# Editing a minibinder against a bacterial DUF3859 domain-containing protein

Target sequence: MAKKKPDVSMHSHGLYDGWDRESKDLPNLVKITTEIETALDVEFGYILRIRNARNSKITFRIEHPPFKGPGGGIAPPFVGELYVKTNDFRFFLGDTIWAPVEDKRGEWRLITWLDGEKVADKTLTMV

Starting binder, 88 residues: MATEAERERRERLARELYERLERKAEEYEARTGKKASPAAVAYFFLSVGRFFRVFRQIIGDDDDDDEAQDRLLLDSIESSYDLYLEQQ

Modelled complex:
Amino acid sequence: MAKKKPDVSMHSHGLYDGWDRESKDLPNLVKITTEIETALDVEFGYILRIRNARNSKITFRIEHPPFKGPGGGIAPPFVGELYVKTNDFRFFLGDTIWAPVEDKRGEWRLITWLDGEKVADKTLTMV
Amino acid sequence: MATEAERERRERLARELYERLERKAEEYEARTGKKASPAAVAYFFLSVGRFFRVFRQIIGDDDDDDEAQDRLLLDSIESSYDLYLEQQ
């Protein structure tokens, strides 16, 4: 019994246009790059194309510079999970720079798993 | 500008989310003996606001029923909260 194997490719990475809270569309790529200027409201990340994986679980993790969170400790990695909706799915993982800006400078490692298998692991440097 | 009805819906969602997360934290404490720290809760709420676009990718905004979309959003955020609790 053979099933189509999930196929994941990185469609794009780098600098994207700003996040629109009222839009359901993925952000538009502005520049393919692994180095992005750190400024307020800059949006960065990657878009994956995930095929043959409807109903599979995406788990993601963003390891970020050691900025402090509420309560004064180092903020833990950002994590989450969601399900693939279609057999040809585009998934954006990323972040938008917020104030204070300076403590977001550094390496941001964006990791995606599909049903427990790592399918993307990209580091972007906020300079 | 958001309408009065949209504002009330958002406030209801926020209240229900908070209640779900409190129950999840209580269940976690009962299972493990560990409390959800105030810092972990605050980080999660910060993360939700920042990752809202990520979570919207699963609700399928193509004429889906608002109640069904709200439920999927809440379920996804709640499931993600479990990951935060397990990290502390």

The site was a sheet with flanking loops. Binder helix 2 lay across target Phe60, Phe78 and Phe91, reaching target Pro70 near one end and Trp19 near the other. Helix 3 followed the target strand around Val79 to Glu81. All structures and binding outcomes here were computed, and none was measured.

Each round was compared with the reference, the best design up to then. Edits came in groups, so their individual roles are inferences. Residues belong to the binder unless marked as the target's.

## The sheet and its edges

Round 1 introduced p.Ile58Val + p.Gln69Asn + p.Ser79Met, and predicted binding was stronger. In helix 2, Val58 kept against target Leu82 and reached Phe89, although its backbone hydrogen bond to target Lys85 went. In helix 3, Asn69 bonded to the backbone of target Tyr83, where the longer glutamine had made no lasting contact. Met79 traded a hydrogen bond to target Glu81 for packing against target Val79. The shorter side chains may have fitted this edge better. All three edits entered the reference.

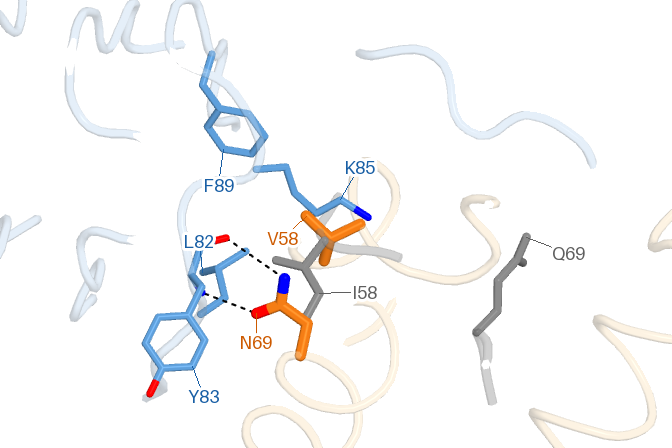
The p.Ile58Val and p.Gln69Asn edits (old side chains gray, new orange) with target Leu82, Tyr83, Lys85 and Phe89 (blue). Only one of the repeated predictions is pictured each time, with dashes for its possible hydrogen bonds; some don't hold up in repeat predictions, and the text doesn't count them.

In round 2, p.Arg50Trp + p.Leu83Glu was expected to reduce affinity. Arg50 in helix 2 had lain against target Phe78 and Trp98 while pairing with Asp95. Tryptophan touched target Phe60 and Phe78 but could not supply the charge. Glu83 in helix 3 found a salt bridge with target Arg61, yet the binder shifted, and the pair was dropped.

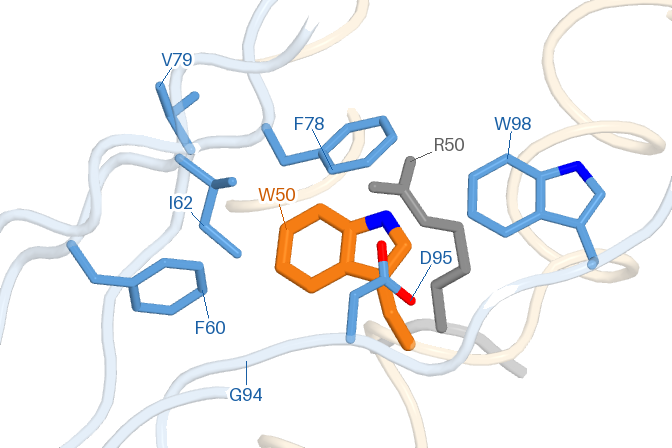
The p.Arg50Trp edit with target Phe60, Phe78, Asp95 and Trp98.

Round 3, p.Phe44Tyr + p.Ser80Ala + p.Tyr84Phe, was predicted to be harmful and was not kept. Neither residue at 44 held the target, and Ser80 had only grazed it. The clearest loss was in helix 3, where Tyr84 had hydrogen-bonded to the backbone of target Pro70. Phenylalanine still met that loop but lacked the hydroxyl.

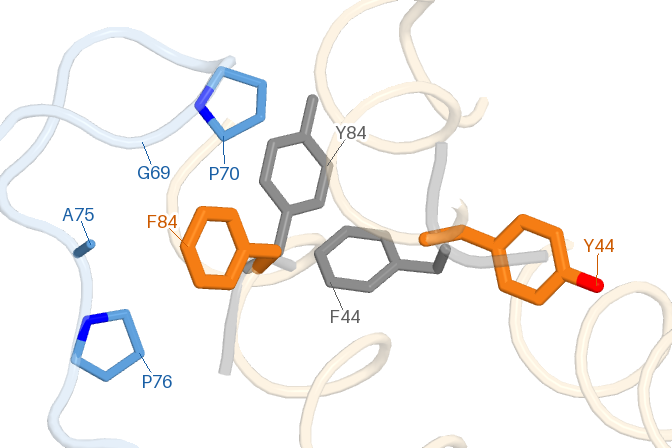
The p.Tyr84Phe and p.Phe44Tyr edits with target Gly69, Pro70, Ala75 and Pro76, the old binder overlaid on the new pose.

With p.Arg53Gly + p.Leu83Ile in round 4, predicted binding was much weaker. Arg53 had rested on target Trp19 and hydrogen-bonded to Thr96. Glycine did neither, and it also tends to destabilize a helix. Residue 83 moved from target Pro76 to Val79, and the displaced binder lost the contacts of Val54 with target Phe60 and Phe91. The reference stood.

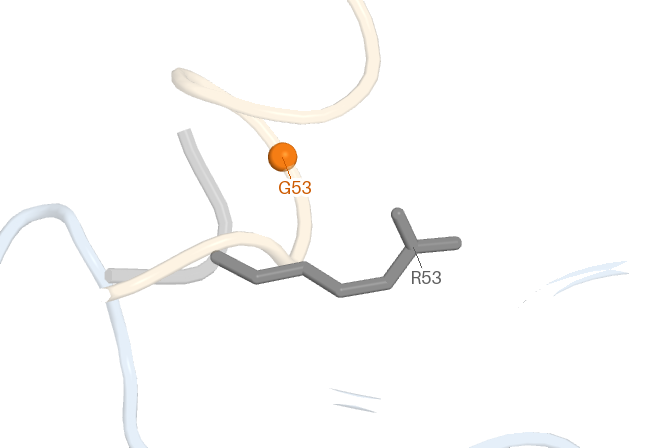
The p.Arg53Gly edit, the old binder overlaid on the new pose, with no target residue near enough to draw.

Round 5 brought p.Val54Ile + p.Ile59Trp, which was expected to enhance affinity. Ile54 met the same target Phe60, Phe78 and Phe91 as valine, and its extra carbon plausibly filled that aromatic patch better. In the following loop, Trp59 hydrogen-bonded to target Lys24 through its own backbone, so no clear role emerged for its ring. Both edits were carried forward.

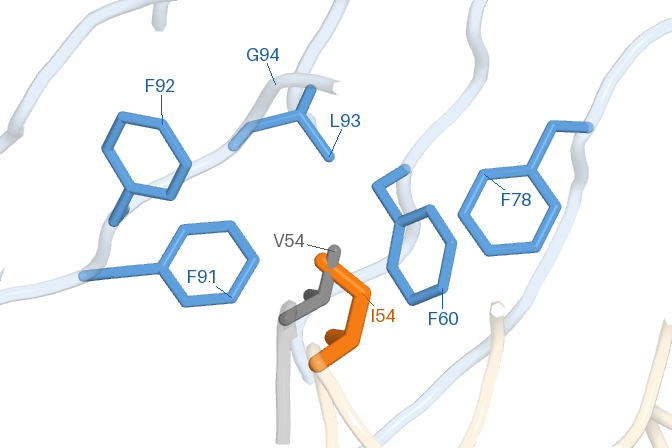
The p.Val54Ile edit with target Phe60, Phe78, Phe91 and Leu93.

## Helix 2 and the surrounding loops

Predicted binding was weaker for round 6, p.Arg10Asn + p.Ala39Ile. Asn10 removed a positive charge in helix 1 near target Arg21, which should have eased repulsion. Residue 39, however, moved from target Pro70 to Gly71, and Gln87 lost its bond to the backbone of target Ile74. Isoleucine may have been too bulky beside this loop. Neither edit stayed.

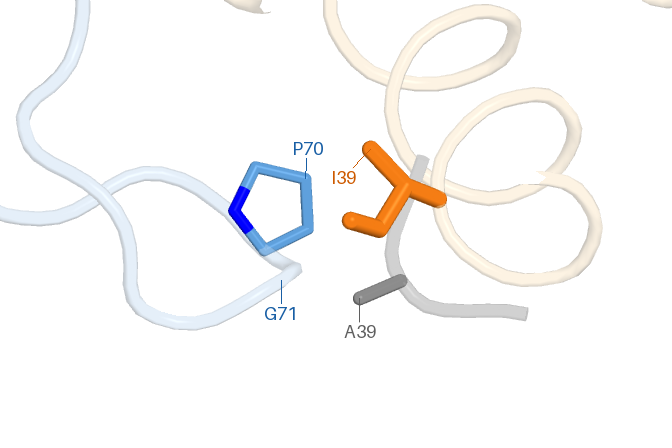
The p.Ala39Ile edit with target Pro70 and Gly71.

Round 7 tried p.Arg53Lys + p.Gln57Arg, a pair predicted to be very harmful. Lys53 preserved contact with target Trp19 and Thr96, but the salt bridge to target Glu43 passed to Arg57. Gln57 had nestled among target Trp19, Leu26, Phe91 and Phe92, hydrogen-bonding to the Phe92 backbone. Arginine lost that bond and much of the packing, and the binder moved. The pair was discarded.

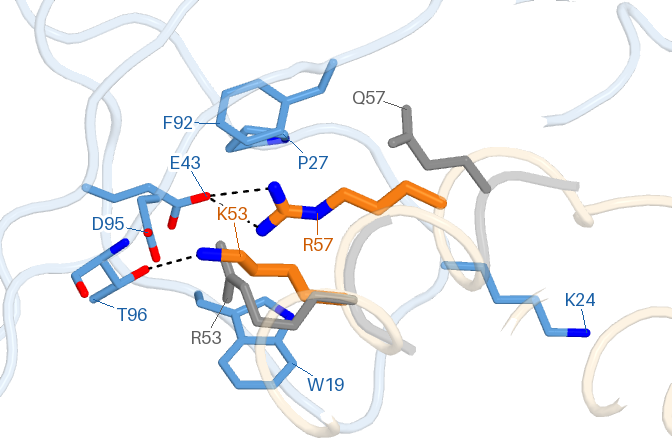
The p.Gln57Arg and p.Arg53Lys edits with target Trp19, Glu43, Phe92 and Thr96.

For round 8, p.Leu46Gln + p.Asp66Glu + p.Leu83Lys was expected to reduce affinity, leaving the reference unchanged. Gln46 still touched target Pro70, though a polar amide is a less natural partner for a proline ring. In the binder's loop, lengthening Asp66 to glutamate kept the charge but lost the salt bridge to target Lys85. Residue 83 had no persistent contact before or after.

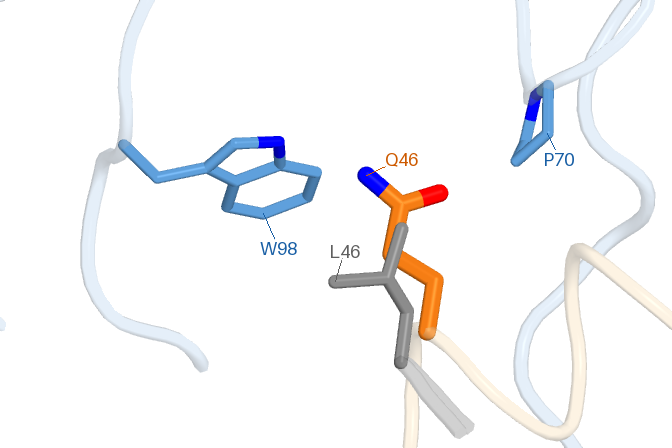
The p.Leu46Gln edit with target Pro70 and Trp98.

Round 9, p.Phe51Leu + p.Asp61Leu, gave much weaker predicted binding and was set aside. Phe51 had spanned target Phe60, Phe78 and Val79. Leucine no longer reached Val79 and offered no ring to the aromatic patch. Leu61 touched target Lys85 but removed an acid from a loop facing lysines. Either change could have contributed.

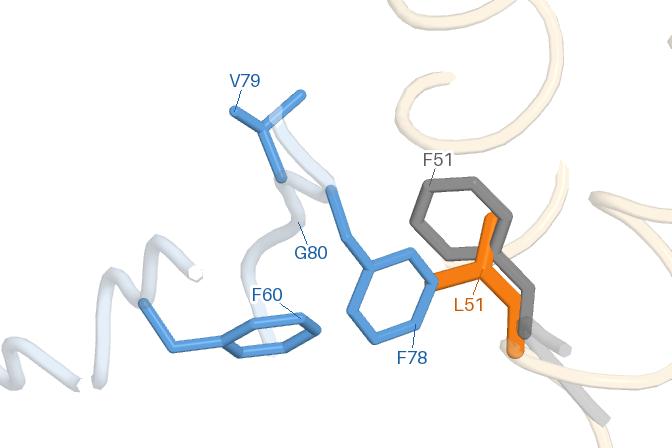
The p.Phe51Leu edit with target Phe60, Phe78 and Val79.

The edits of round 10, p.Gln57Tyr + p.Gly60Ser + p.Asn69Val, were expected to reduce affinity sharply and were rejected. The complex could not be placed reliably, so the new contacts were unknown. The set removed the amides that had bonded to the backbones of target Phe92 and Tyr83, along with a flexible loop glycine near target Lys24.

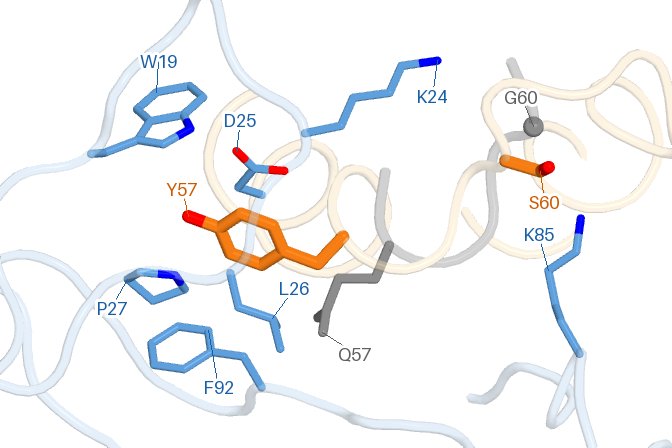
The p.Gln57Tyr and p.Gly60Ser edits with target Trp19, Lys24, Leu26 and Phe92.

Predicted binding also fell steeply in round 11, with p.Tyr43Phe + p.Trp59Asp. Tyr43 had lain against target Pro70 and Pro76, whereas phenylalanine made no stable contact in the altered pose. Asp59 touched target Phe89 but lost the backbone bond to target Lys24. Both ends of helix 2 thus gave up contacts, and the reference was retained.

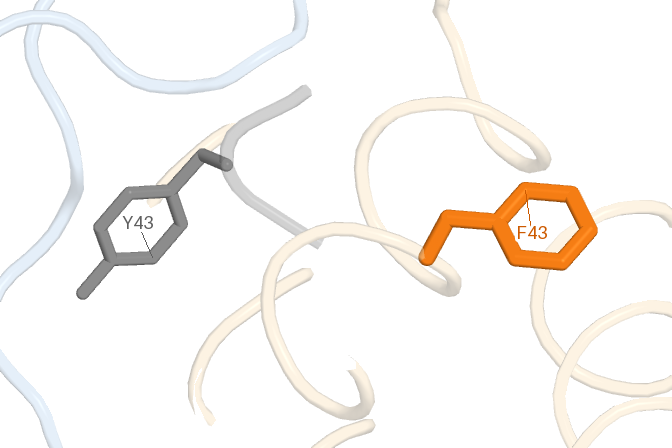
The p.Tyr43Phe edit, the old binder overlaid on the new pose, with no target residue within drawing range.

Round 12 combined p.Thr3Ala + p.Gln57Leu and was predicted to be very harmful. Thr3 in helix 1 had merely brushed target Glu22, making position 57 the likelier cause. Leucine touched target Leu26, Pro27 and Phe92, but its side chain could not hydrogen-bond, and the binder repositioned. Hydrophobic bulk apparently could not replace the amide. The edits were dropped.

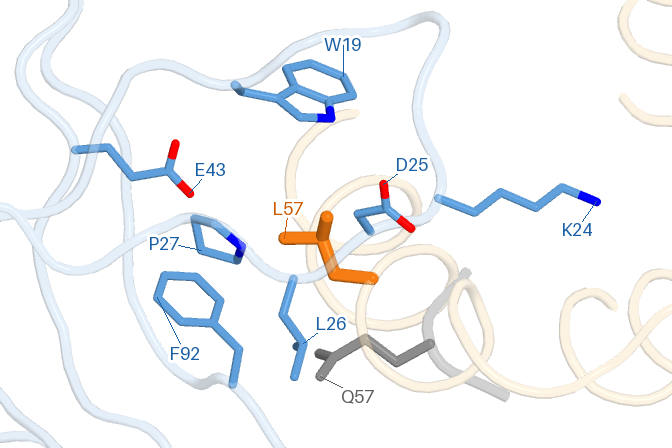
The p.Gln57Leu edit with target Trp19, Leu26, Pro27 and Phe92.

In round 13, p.Glu6Gly + p.Ile54Leu was predicted to be harmless, with no clear gain, so the reference stayed. Position 6 in helix 1 had no regular target partner either way. Leu54 retained target Phe60 and Phe78 and exchanged Phe91 for Phe92 and Leu93, suggesting that this patch accepted either aliphatic shape.

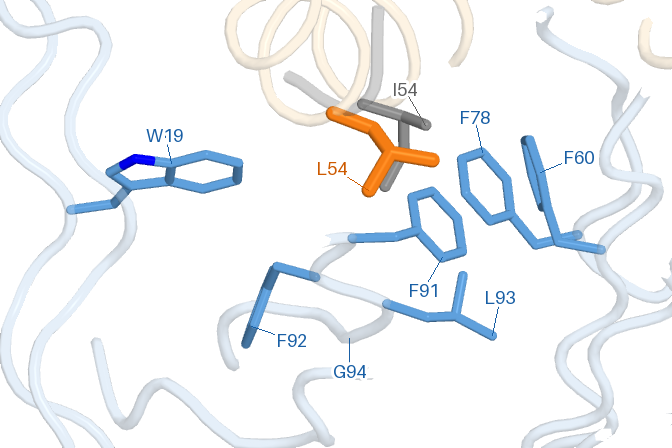
The p.Ile54Leu edit with target Phe60, Phe78, Phe91, Phe92 and Leu93.

Round 14, p.Arg50Trp + p.Gln57Asn + p.Asp61Lys, was expected to reduce affinity greatly and was not adopted. Trp50 hydrogen-bonded to target Gly94 and Asp95, and Lys61 paired with target Asp25. Yet the salt bridge from position 50 was gone, and the shorter Asn57 bonded to the backbone of target Arg90 instead of Phe92. The new bonds apparently did not make up for the old.

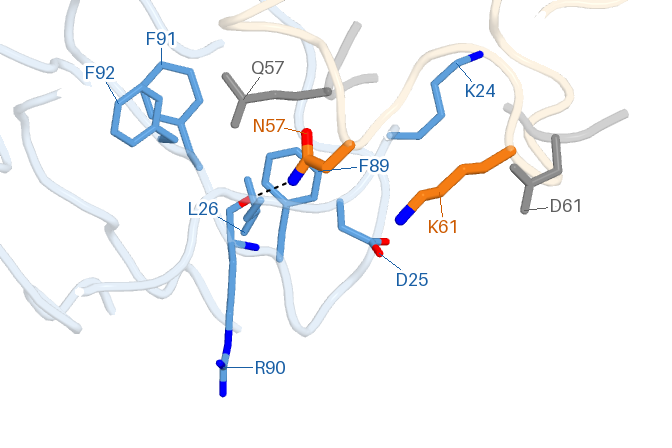
The p.Gln57Asn and p.Asp61Lys edits with target Lys24, Asp25, Arg90 and Phe92.

## The proline-rich loop and the Tyr83 edge of the target

Round 15 made p.Tyr43His + p.Leu46Pro + p.Gln87Glu, and predicted binding was weaker. The smaller His43 only skimmed target Pro70, while Pro46 lost touch with it and probably strained helix 2. Glu87 in helix 3 lost glutamine's hydrogen bond to the backbone of target Ile74, perhaps because a carboxylate cannot donate one. None was kept.

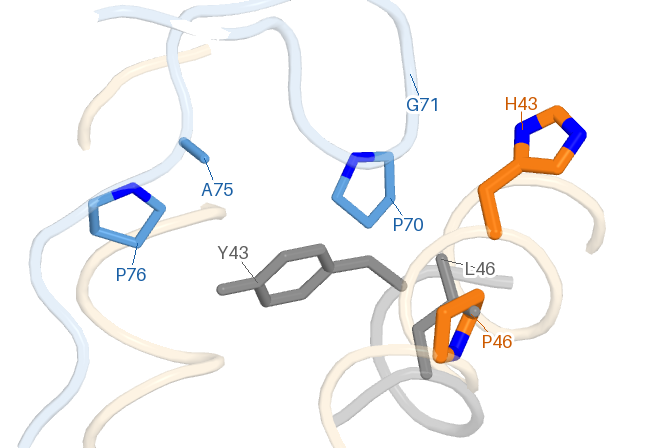
The p.Tyr43His and p.Leu46Pro edits with target Pro70, Gly71, Ala75 and Pro76.

The round 16 set, p.Tyr43Phe + p.Arg50Pro + p.Ala68Ile, was predicted to be harmful. Phe43 again failed to hold the target prolines. Pro50 touched target Ile62, Phe78 and Asp95, but it gave up the salt bridge and put a helix breaker in mid-helix. Ile68 in helix 3 met target Tyr83, as alanine had. The binding position changed, and the set was discarded.

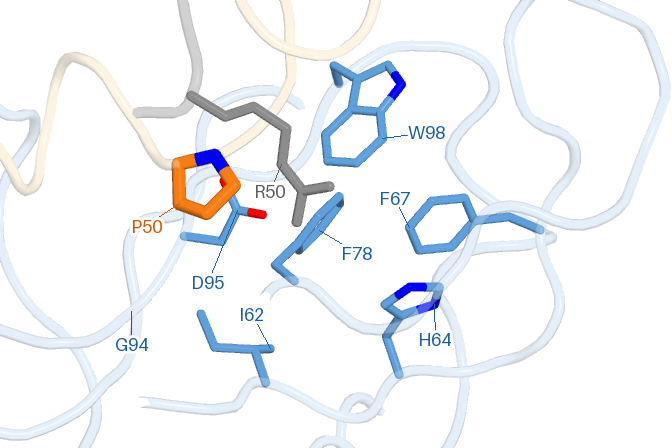
The p.Arg50Pro edit with target Ile62, Phe78, Asp95 and Trp98.

With p.Ala39Trp + p.Phe55Arg, round 17 was expected to reduce affinity severely. No dependable arrangement of the complex emerged. Tryptophan may have crowded target Pro70, where alanine had sat, while arginine put a charge where Phe55 had covered the hydrophobic target Leu82. The reference stood.

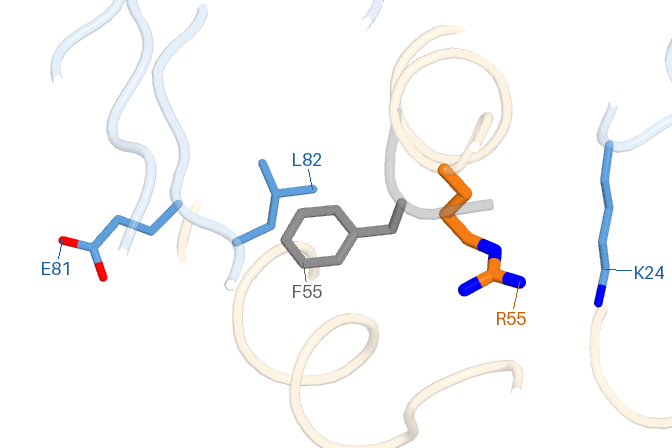
The p.Phe55Arg edit with target Lys24, Glu81 and Leu82.

Round 18 paired p.Phe44Val + p.Leu46Ala and was predicted to be helpful. Val44, like phenylalanine, had no sustained target contact, and Ala46 still met target Pro70. Nearby, Ala39 moved to target Gly71, Tyr43 exchanged target Pro70 for Ala75, and Arg50 regained target Trp98. Less bulk may have let helix 2 settle against the loop, though the contacts did not establish this. The pair joined the reference.

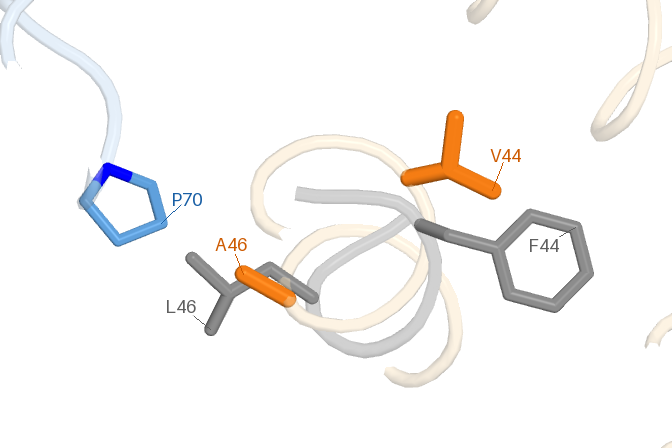
The p.Leu46Ala and p.Phe44Val edits with target Pro70.

In round 19, p.Thr3Ile + p.Ala68Val gave weaker predicted binding and was dropped. Residue 3 still only grazed target Glu22, and residue 68 still met target Tyr83, so those contacts explained little. Farther away, Gln88 lost its hold on target Gly73 and Ile74. Valine, like isoleucine, suits a helix less well than alanine, which may have mattered.

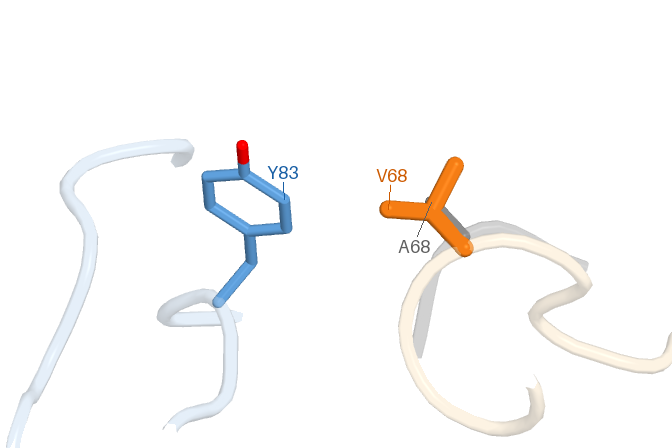
The p.Ala68Val edit with target Tyr83.

## What the target wants from a binder

The best design came from round 18 and carried p.Phe44Val + p.Leu46Ala + p.Val54Ile + p.Ile58Val + p.Ile59Trp + p.Gln69Asn + p.Ser79Met. Its interface was modelled with confidence, and its predicted binding was much stronger than that of the starting binder.

Final sequence: MATEAERERRERLARELYERLERKAEEYEARTGKKASPAAVAYVFASVGRFFRIFRQVWGDDDDDDEANDRLLLDSIEMSYDLYLEQQ

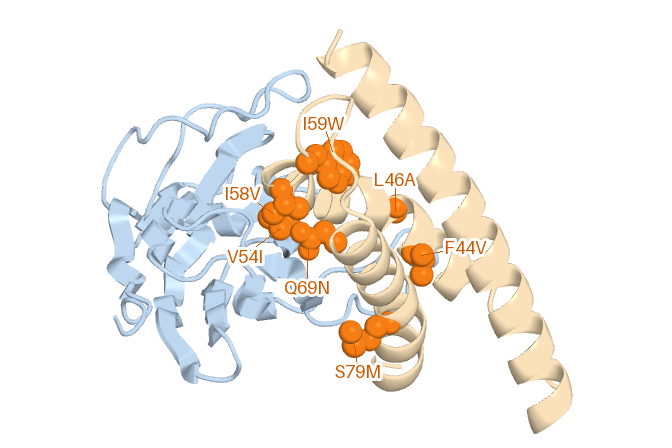
The whole final complex, target pale blue and binder pale orange, with side chains that differ from the start as orange spheres.

The predictions favored a hydrophobic middle on helix 2: Phe51 and isoleucine or leucine at 54 over the target's phenylalanines, with Phe55 and Val58 on target Leu82. Around it they favored precisely placed polar groups. Gln57 bonded to the backbone of target Phe92, and every set replacing it was predicted to bind far more weakly. Arg50 paired with target Asp95, Arg53 engaged target Trp19 and Thr96, Asp66 paired with target Lys85, and Asn69 bonded to the backbone of target Tyr83.

At the target's proline-rich loop, the preferred design had tyrosines at 43 and 84 and small alanines at 39 and 46. The predictions argued against extra bulk at 39, branched side chains at 68, a charge at 55, and proline or glycine within the contacting stretch of helix 2. Each of these preferences rested on grouped edits, so none was established for a single residue alone.